User: The target is thioredoxin, a small disulfide-exchange protein, from a Deltaproteobacteria bacterium.

Target sequence: MKKKTVLLVMLLTIMSFTFSNQTSLSQPLLDKRFPKDIAQSPLPKLLDFGAGTCIPCKAMAPILKELAEEYKGRVEIRIIEVYQEKELTRINGIRLIPTQIFFDSKNKEVFRHQGFMDKEEIKKVFDKMRVK

Starting minibinder: DDDYEEDFKLLAYFDYKVENYAKNPEDVEKIYLETLRKARDKSPEFREIIKKQYLQDVLSFLN

Predicted structure:
């Protein structure tokens, strides 16, 4: 009687332990929303989804180049070529280009904009995110 | 997934044609109407995306 009860409790605890280990011990996988070179960066991120054949997307490129220099070491800024980077484009749910997506230092999407976005508009978003 | 990729191919067609052949907003409109004919069996949501892309390109000429 007591031996069967102890065995049942031990089996239940063993099953609970192994189940918890399987589900709770998974390391976070590399976040597929980001290019590999910045996926583990602790910095806030700006992704601009565009294409070299898209007129308003081409207008974004010099702005983002200037901002990448100005915010070096403070924000990760990347231009994503949507016709080449199809998986990144799909995972981020891009339907219209250009599209800018802003992520905080915890990789939470905090803002998204569709269309051309000028330098001052981008800097206002960085200020609201308290980018240092 | 296949629909998403085909939709983006049609956007790529539109972008390419506008960049290489459009000299004014009227040319952009002609290319837009051509693209809509290719998209007639696509969802209303996708046709609205094409329209938004068209409007951005027209505004780029008026800037």
């Amino acid at each position: 009687m007591k031996k069967k009860t102890v065995l049942l409790v031990m089996l239940l605890t063993i099953m609970s332990f192994t189940f918890s280990n399987q589900t709770s011990l998974s390391q976070p996988l590399l976040d597929k929303r980001f290019p590999k070179d910045i996926a583990q960066s602790p910095l806030p991120k700006l992704l601009d989804f565009g294409a070299g054949t898209c007129i308003p997307c081409k207008a974004m490129a010099p702005i983002l180049k200037e901002l990448a220099e100005e915010y070096k070491g403070r924000v990760e800024i990347r231009i994503i070529e949507v016709y080449q980077e199809k998986e990144l484009t799909r995972i981020n749910g891009i339907r219209l280009i250009p599209t800018q997506i802003f992520f905080d230092s915890k990789n939470k999407e905090v803002f998204r904009h569709q269309g051309f976005m000028d330098k001052e508009e981008i800097k206002k978003v960085f200020d609201k995110m308290r980018v240092k | 997934d296949d629909d998403y990729e085909e939709d983006f191919k049609l956007l790529a067609y539109f972008d390419y044609k506008v960049e290489n052949y459009a000299k004014n907003p009227e040319d952009v409109e002609k290319i837009y109407l051509e693209t809509l004919r290719k998209a007639r069996d696509k969802s209303p949501e996708f046709r609205e995306i094409i329209k938004k892309q068209y409007l951005q390109d027209v505004l780029s000429f008026l800037n």

What is the site like?

Model: It combines hydrophobic patches on the target (Ile55 and Pro56, Val82 and Tyr83, Leu96 and Ile97) with positively charged Lys58, Arg90 and Arg95. The binder covers it with helices 1 and 3. All structures and binding effects here are computed, not measured, and may be mistaken.

User: What do the binder swaps F8Y and K52I do?

Model: They are predicted to weaken binding greatly. In the starting binder, Phe8 on helix 1 nestles among target Val82, Tyr83, Thr89 and Ile94, while Lys52 on helix 3 rests against target Leu96. The mutant cannot be placed reliably, and neither swap can be singled out.

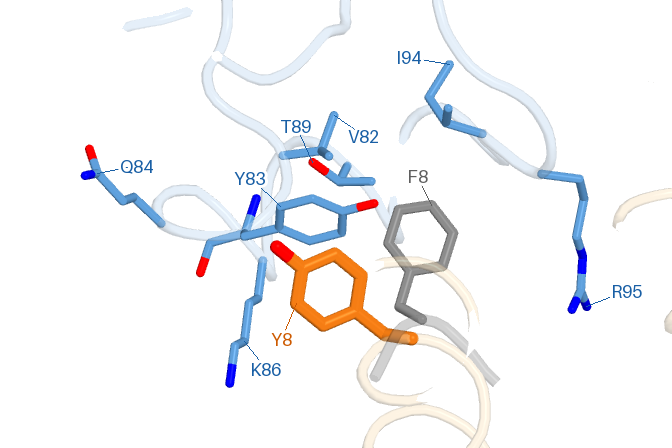
F8Y near target Val82, Tyr83, Thr89 and Ile94, with the old side chain gray, the new one orange and target residues blue. These views use one predicted model apiece and draw its polar contacts as dashes; the description keeps to bonds found in a majority of the models.

User: And F8M, D57N and S60F?

Model: Predicted affinity increases, making this the parent sequence for further swaps. Binder Met8 keeps only target Val82 and Tyr83, but on helix 3, Asn57 settles against target Pro56. Where serine met just target Ile55, Phe60 also covers Pro56, Ala59 and Phe116. Burying that patch may help, though the swaps are not separated.

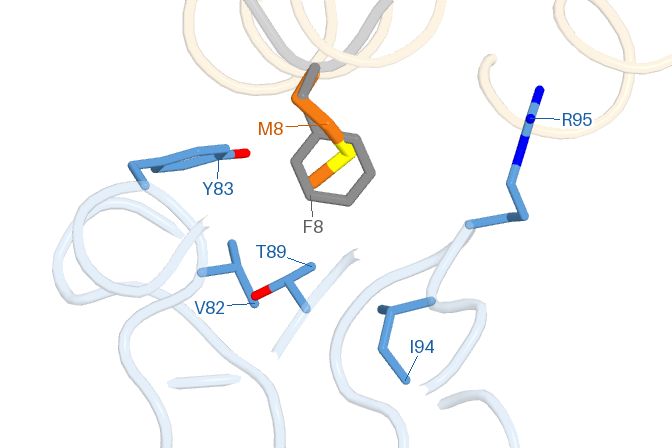
F8M beside target Val82, Tyr83, Thr89 and Ile94.

User: What about D7E with F46L?

Model: This mutant is predicted to bind better, and both swaps carry forward. Binder Glu7 preserves aspartate's salt bridge to target Arg95, which position 46 still only grazes. Binder Asp1 gains a backbone hydrogen bond to target Arg90, while binder Tyr4 loses its packing against Arg95. These changes offer no clear explanation.

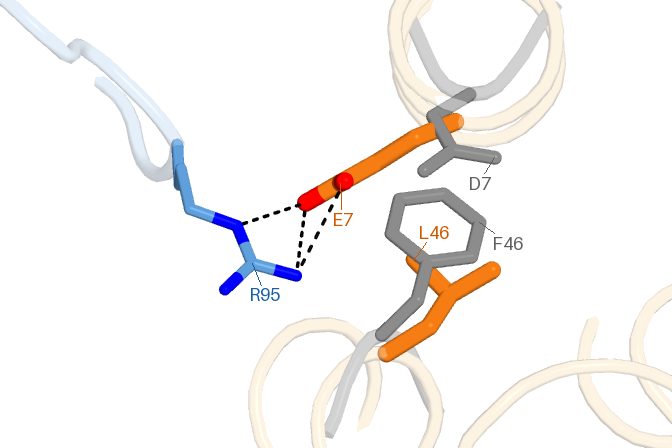
D7E and F46L with target Arg95.

User: How do E7Y, L11M and N57D fare?

Model: They bring a large predicted loss, with no dependable binding arrangement. Tyrosine cannot reproduce binder Glu7's salt bridge to target Arg95, and aspartate puts a charge where binder Asn57 meets target Pro56. Either could hurt. Binder Leu11 only brushes target Tyr83 and Arg95 beforehand.

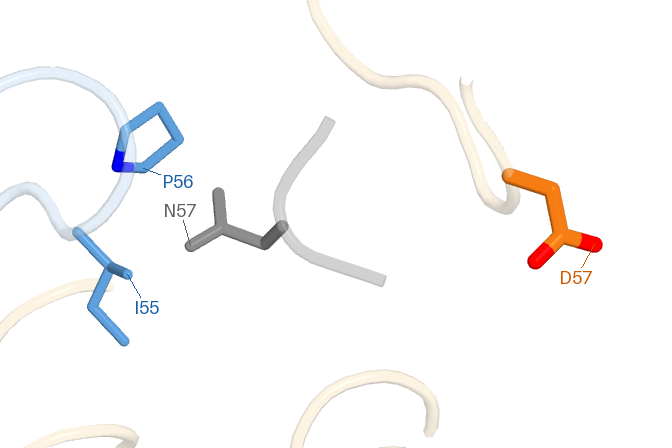
N57D overlaid on the parent's pose, near target Ile55 and Pro56.

User: Y4H and M8Q?

Model: Predicted binding is much weaker. Binder Tyr4 lies against target Arg90 and hydrogen-bonds to the backbone of target Ile94, which histidine may be too short to reach. Glutamine is also more polar than methionine, perhaps suiting target Val82 and Tyr83 poorly. The mutant's own contacts are uncertain.

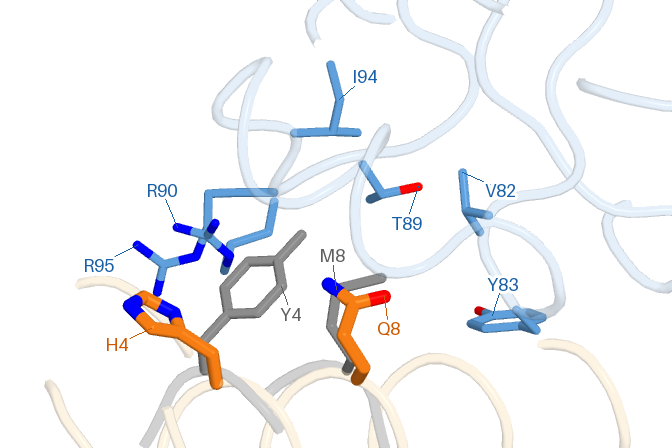
Y4H and M8Q among target Val82, Tyr83, Arg90 and Ile94.

User: What does Y16K do?

Model: It is predicted to strengthen binding and joins the parent sequence. On helix 1, tyrosine hardly reaches target Thr53, whereas lysine lies against it, possibly because its flexible chain fits more easily. Binder Phe61 also picks up target Ile55.

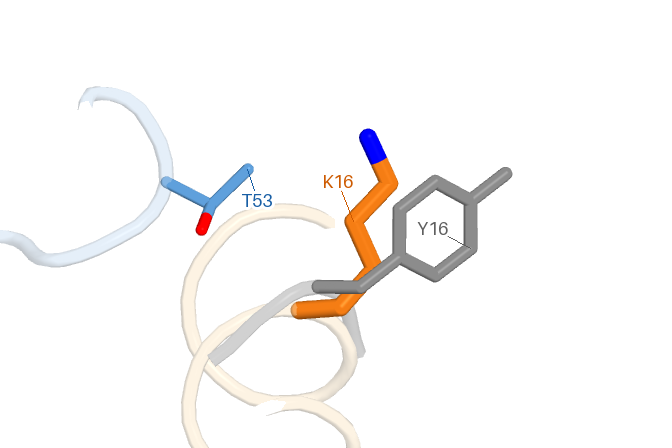
Y16K beside target Thr53.

User: And I50L with N57Y?

Model: Predicted affinity decreases sharply. Binder position 50 has no lasting target contact either way. Binder Tyr57 adds target Ile55 to asparagine's Pro56 contact, and hydrogen bonds to the target backbone appear elsewhere. However, binder Lys16 and Gln53 lose target Thr53 and Leu96, respectively.

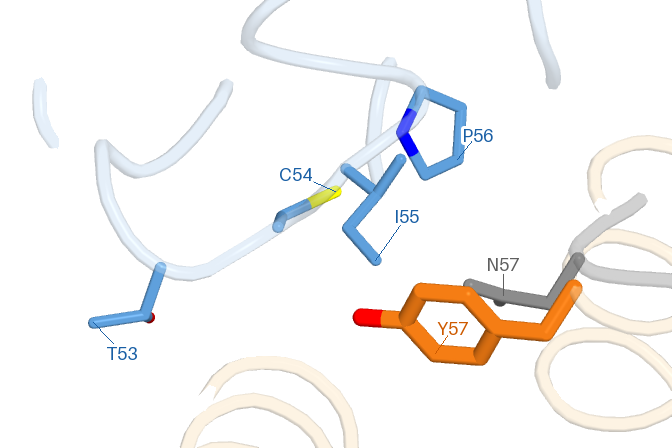
N57Y near target Thr53, Cys54, Ile55 and Pro56.

User: What about N57Y alone?

Model: It is also predicted to bind far worse, so this swap suffices for the loss. The ring again meets target Ile55 and Pro56, while binder Lys16 leaves target Thr53. Its bulk may disturb how the binder sits.

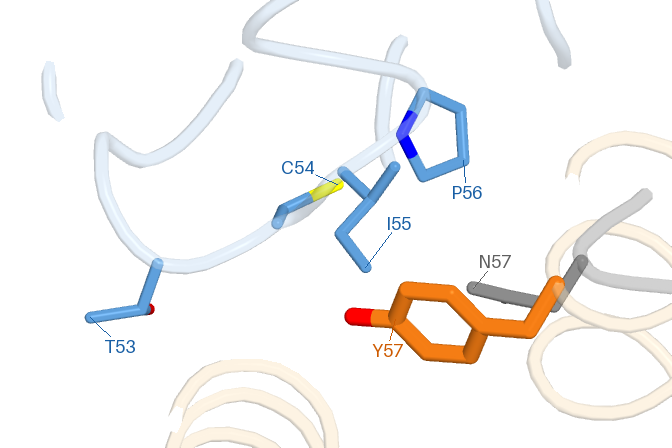
N57Y with target Thr53 through Pro56.

User: Suppose L46Y and K52L accompany N57Y?

Model: That gives a predicted loss, though a less severe one. Binder position 46 gives up its faint contact with target Arg95, and Leu52 meets target Leu96 as lysine does. Binder Tyr57 behaves as before, while Gln53 and Gln56 gain hydrogen bonds to the target backbone. What softens the loss is unclear.

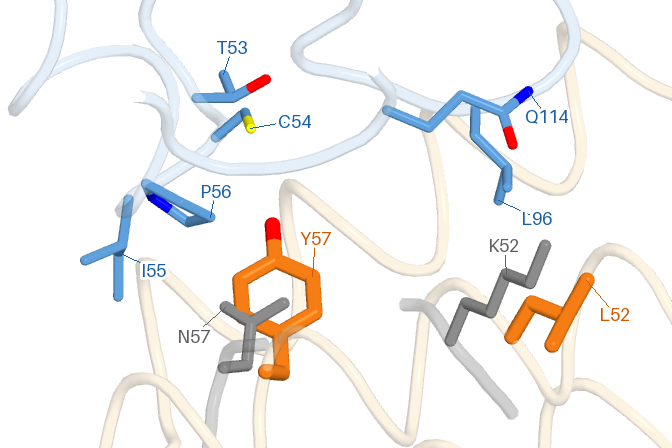
N57Y and K52L near target Ile55, Pro56 and Leu96.

User: How about A12G, L46Y and Q53H?

Model: Together they are predicted to weaken binding substantially, leaving no trustworthy placement. In the parent sequence, Ala12 touches target Tyr83 and hydrogen-bonds to it through the backbone, Leu46 skims target Arg95, and Gln53 meets target Leu96. Glycine removes a packing methyl group and could loosen helix 1, but its effect is not isolated.

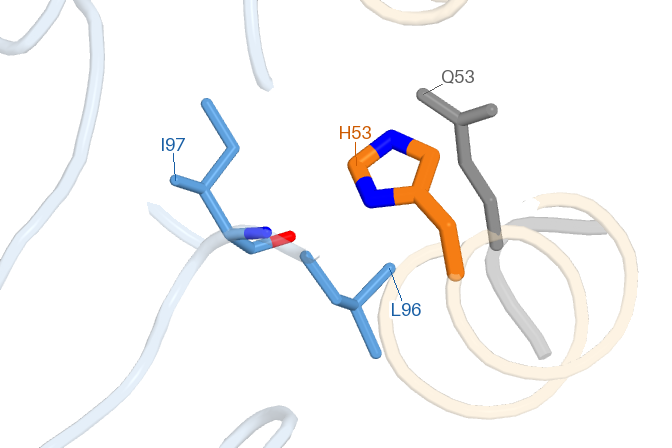
Q53H overlaid on the parent's pose, beside target Leu96 and Ile97.

User: And N57W?

Model: Predicted binding is far weaker. Binder Asn57 fits against target Pro56, whereas the tryptophan mutant has no reliable fit. Together with N57Y, this suggests that large rings suit the spot poorly.

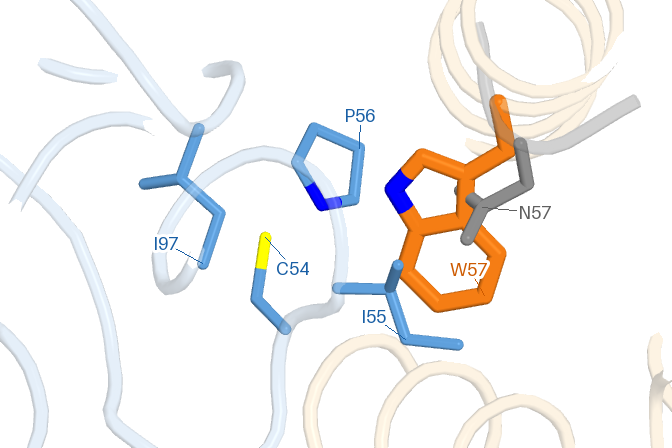
N57W near target Cys54, Ile55, Pro56 and Ile97.

User: What happens with I49E?

Model: The predicted loss is large. Binder Ile49, on helix 3, lies against target Arg95 and Leu96. Glutamate could in principle pair with arginine, but no convincing complex emerges, suggesting that nonpolar packing matters more here.

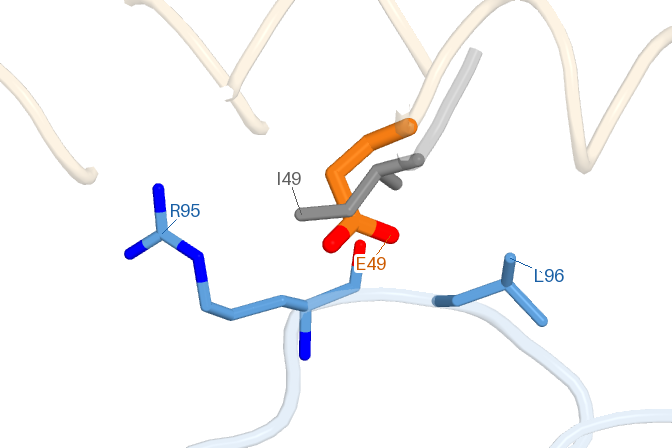
I49E beside target Arg95 and Leu96.

User: Q53H, N57Y and L59K?

Model: This mutant is predicted to bind much worse. Binder His53 keeps target Leu96 and adds Ile97, Tyr57 adds target Ile55, and position 59 stays off the interface. Binder Lys16 and Phe61 lose target Thr53 and Ile55, respectively. N57Y is the likeliest cause, given its effect alone.

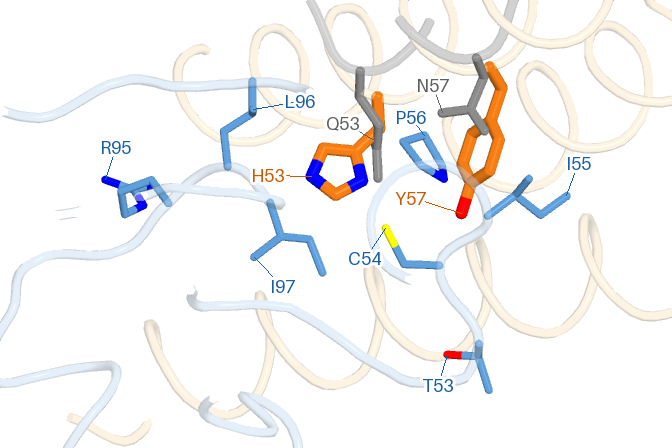
N57Y and Q53H with target Ile55, Pro56, Leu96 and Ile97.

User: What does E45D do?

Model: Predicted affinity is essentially unchanged, so the parent sequence keeps Glu45. Either acid forms a salt bridge from helix 3 to target Arg95, apparently making length unimportant.

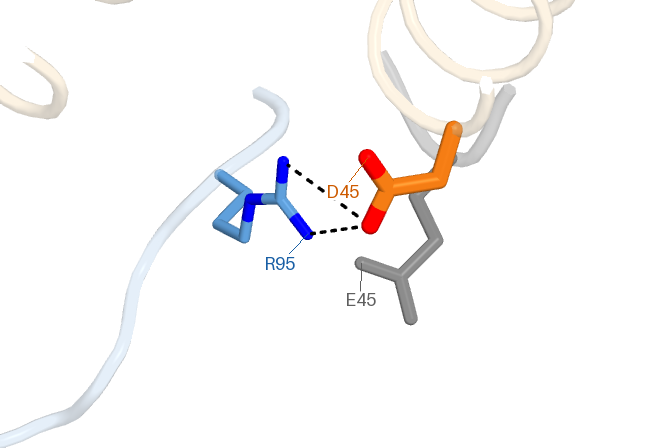
E45D beside target Arg95.

User: And K16I, L46M and F60H?

Model: Predicted affinity decreases. Binder Ile16 retains target Thr53, while Met46 loses a marginal contact with target Arg95. Binder His60 keeps target Ile55 but surrenders Pro56, Ala59 and Phe116, and binder Gln53 loses target Leu96. The smaller, more polar ring at 60 is a plausible, unproven cause.

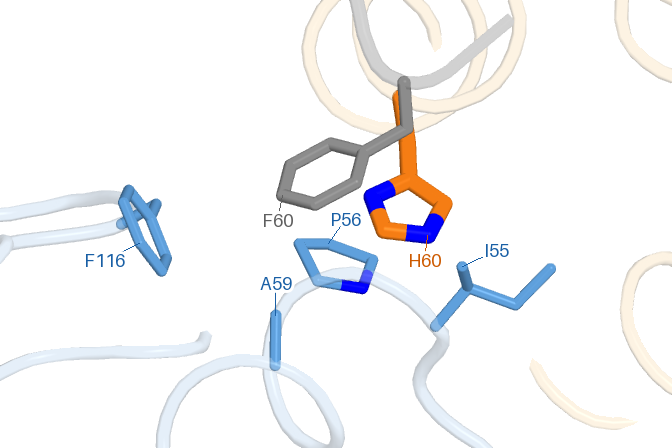
F60H near target Ile55, Pro56, Ala59 and Phe116.

User: How do L46Y, Q53H and L59K fare?

Model: They give a predicted gain, and all enter the parent sequence. Binder His53 trades glutamine's contact with target Leu96 for packing against Ile97 and a hydrogen bond to its backbone. Binder position 46 still just skims target Arg95, and 59 stays clear. Binder Leu11 engages target Tyr83 and Ile97, and binder Tyr4 bonds to target Thr89's backbone, though binder Lys16 loses target Thr53. No single swap earns the credit, but A12G now looks more suspect in the earlier loss.

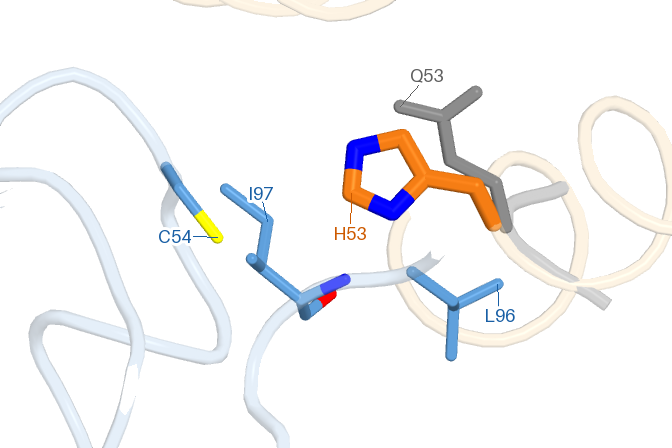
Q53H beside target Cys54, Leu96 and Ile97.

User: What about M8F, E45Y and Q56M?

Model: Predicted binding is much weaker, and the binder shifts. Its position 8 leaves target Val82 and Tyr83, while 45 exchanges the salt bridge to target Arg95 for contact with Pro62. Binder Gln56 touches target Pro56 and hydrogen-bonds to the Ile97 backbone; methionine does neither. Binder Glu19's salt bridge to target Lys58 also breaks. Losing polar anchors may explain the shift.

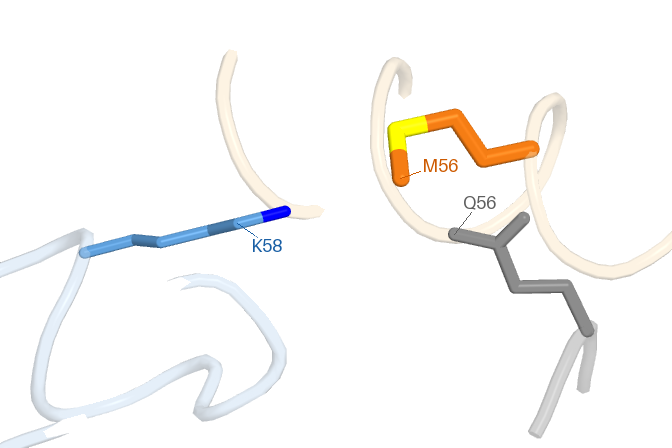
Q56M near target Lys58, with the old binder overlaid on the new pose.

User: And D3E?

Model: It is predicted to strengthen binding and is kept. Neither acid at this helix 1 position contacts the target consistently. Binder His53 gains packing against target Leu96, but the link to the swap is unexplained.

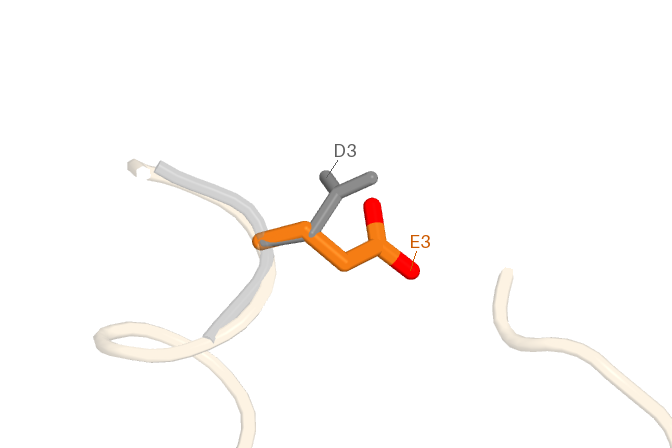
D3E on the binder, with no target residue close enough to draw.

User: Which design comes out best overall?

Model: That latest mutant, which is predicted to bind far better than the start. It carries D3E, D7E, F8M, Y16K, F46Y, Q53H, D57N, L59K and S60F.

Final sequence: DDEYEEEMKLLAYFDKKVENYAKNPEDVEKIYLETLRKARDKSPEYREIIKKHYLQNVKFFLN

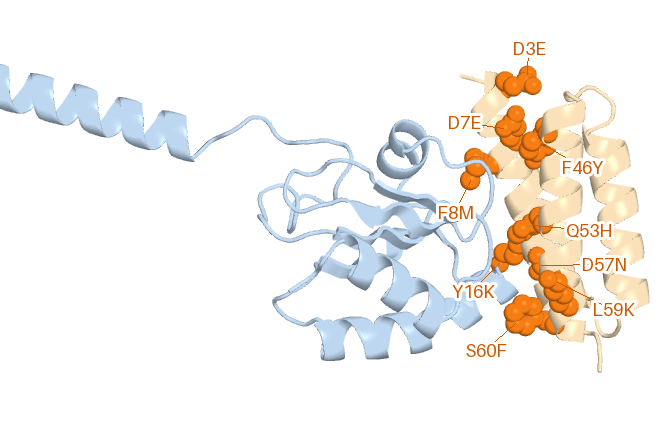
The final complex, with the target pale blue, the binder pale orange and side chains that differ from the start as orange spheres.

User: So what does this target want from a binder?

Model: The predictions favor acids facing its positive charges: binder Asp1 at target Arg90, binder Glu7 and either acid at 45 near target Arg95, and binder Glu19 at target Lys58. Binder Met8, Leu11, Ala12 and Asp15 surround target Tyr83 with packing and hydrogen bonds, while binder Tyr4 reaches the target backbone.

On helix 3, they favor hydrophobic Ile49 against target Arg95 and Leu96, and Phe60 over target Ile55, Pro56 and Ala59. Polar binder His53 and Gln56 hydrogen-bond to target Ile97's backbone, and compact Asn57 fits beside target Pro56.

The clearest things to avoid on the binder are bulky aromatics at 57 and glutamate at 49. Glycine at 12, more polar residues at 8 or 60, and removal of the polar anchors also look unfavorable, although that evidence comes only from combined swaps.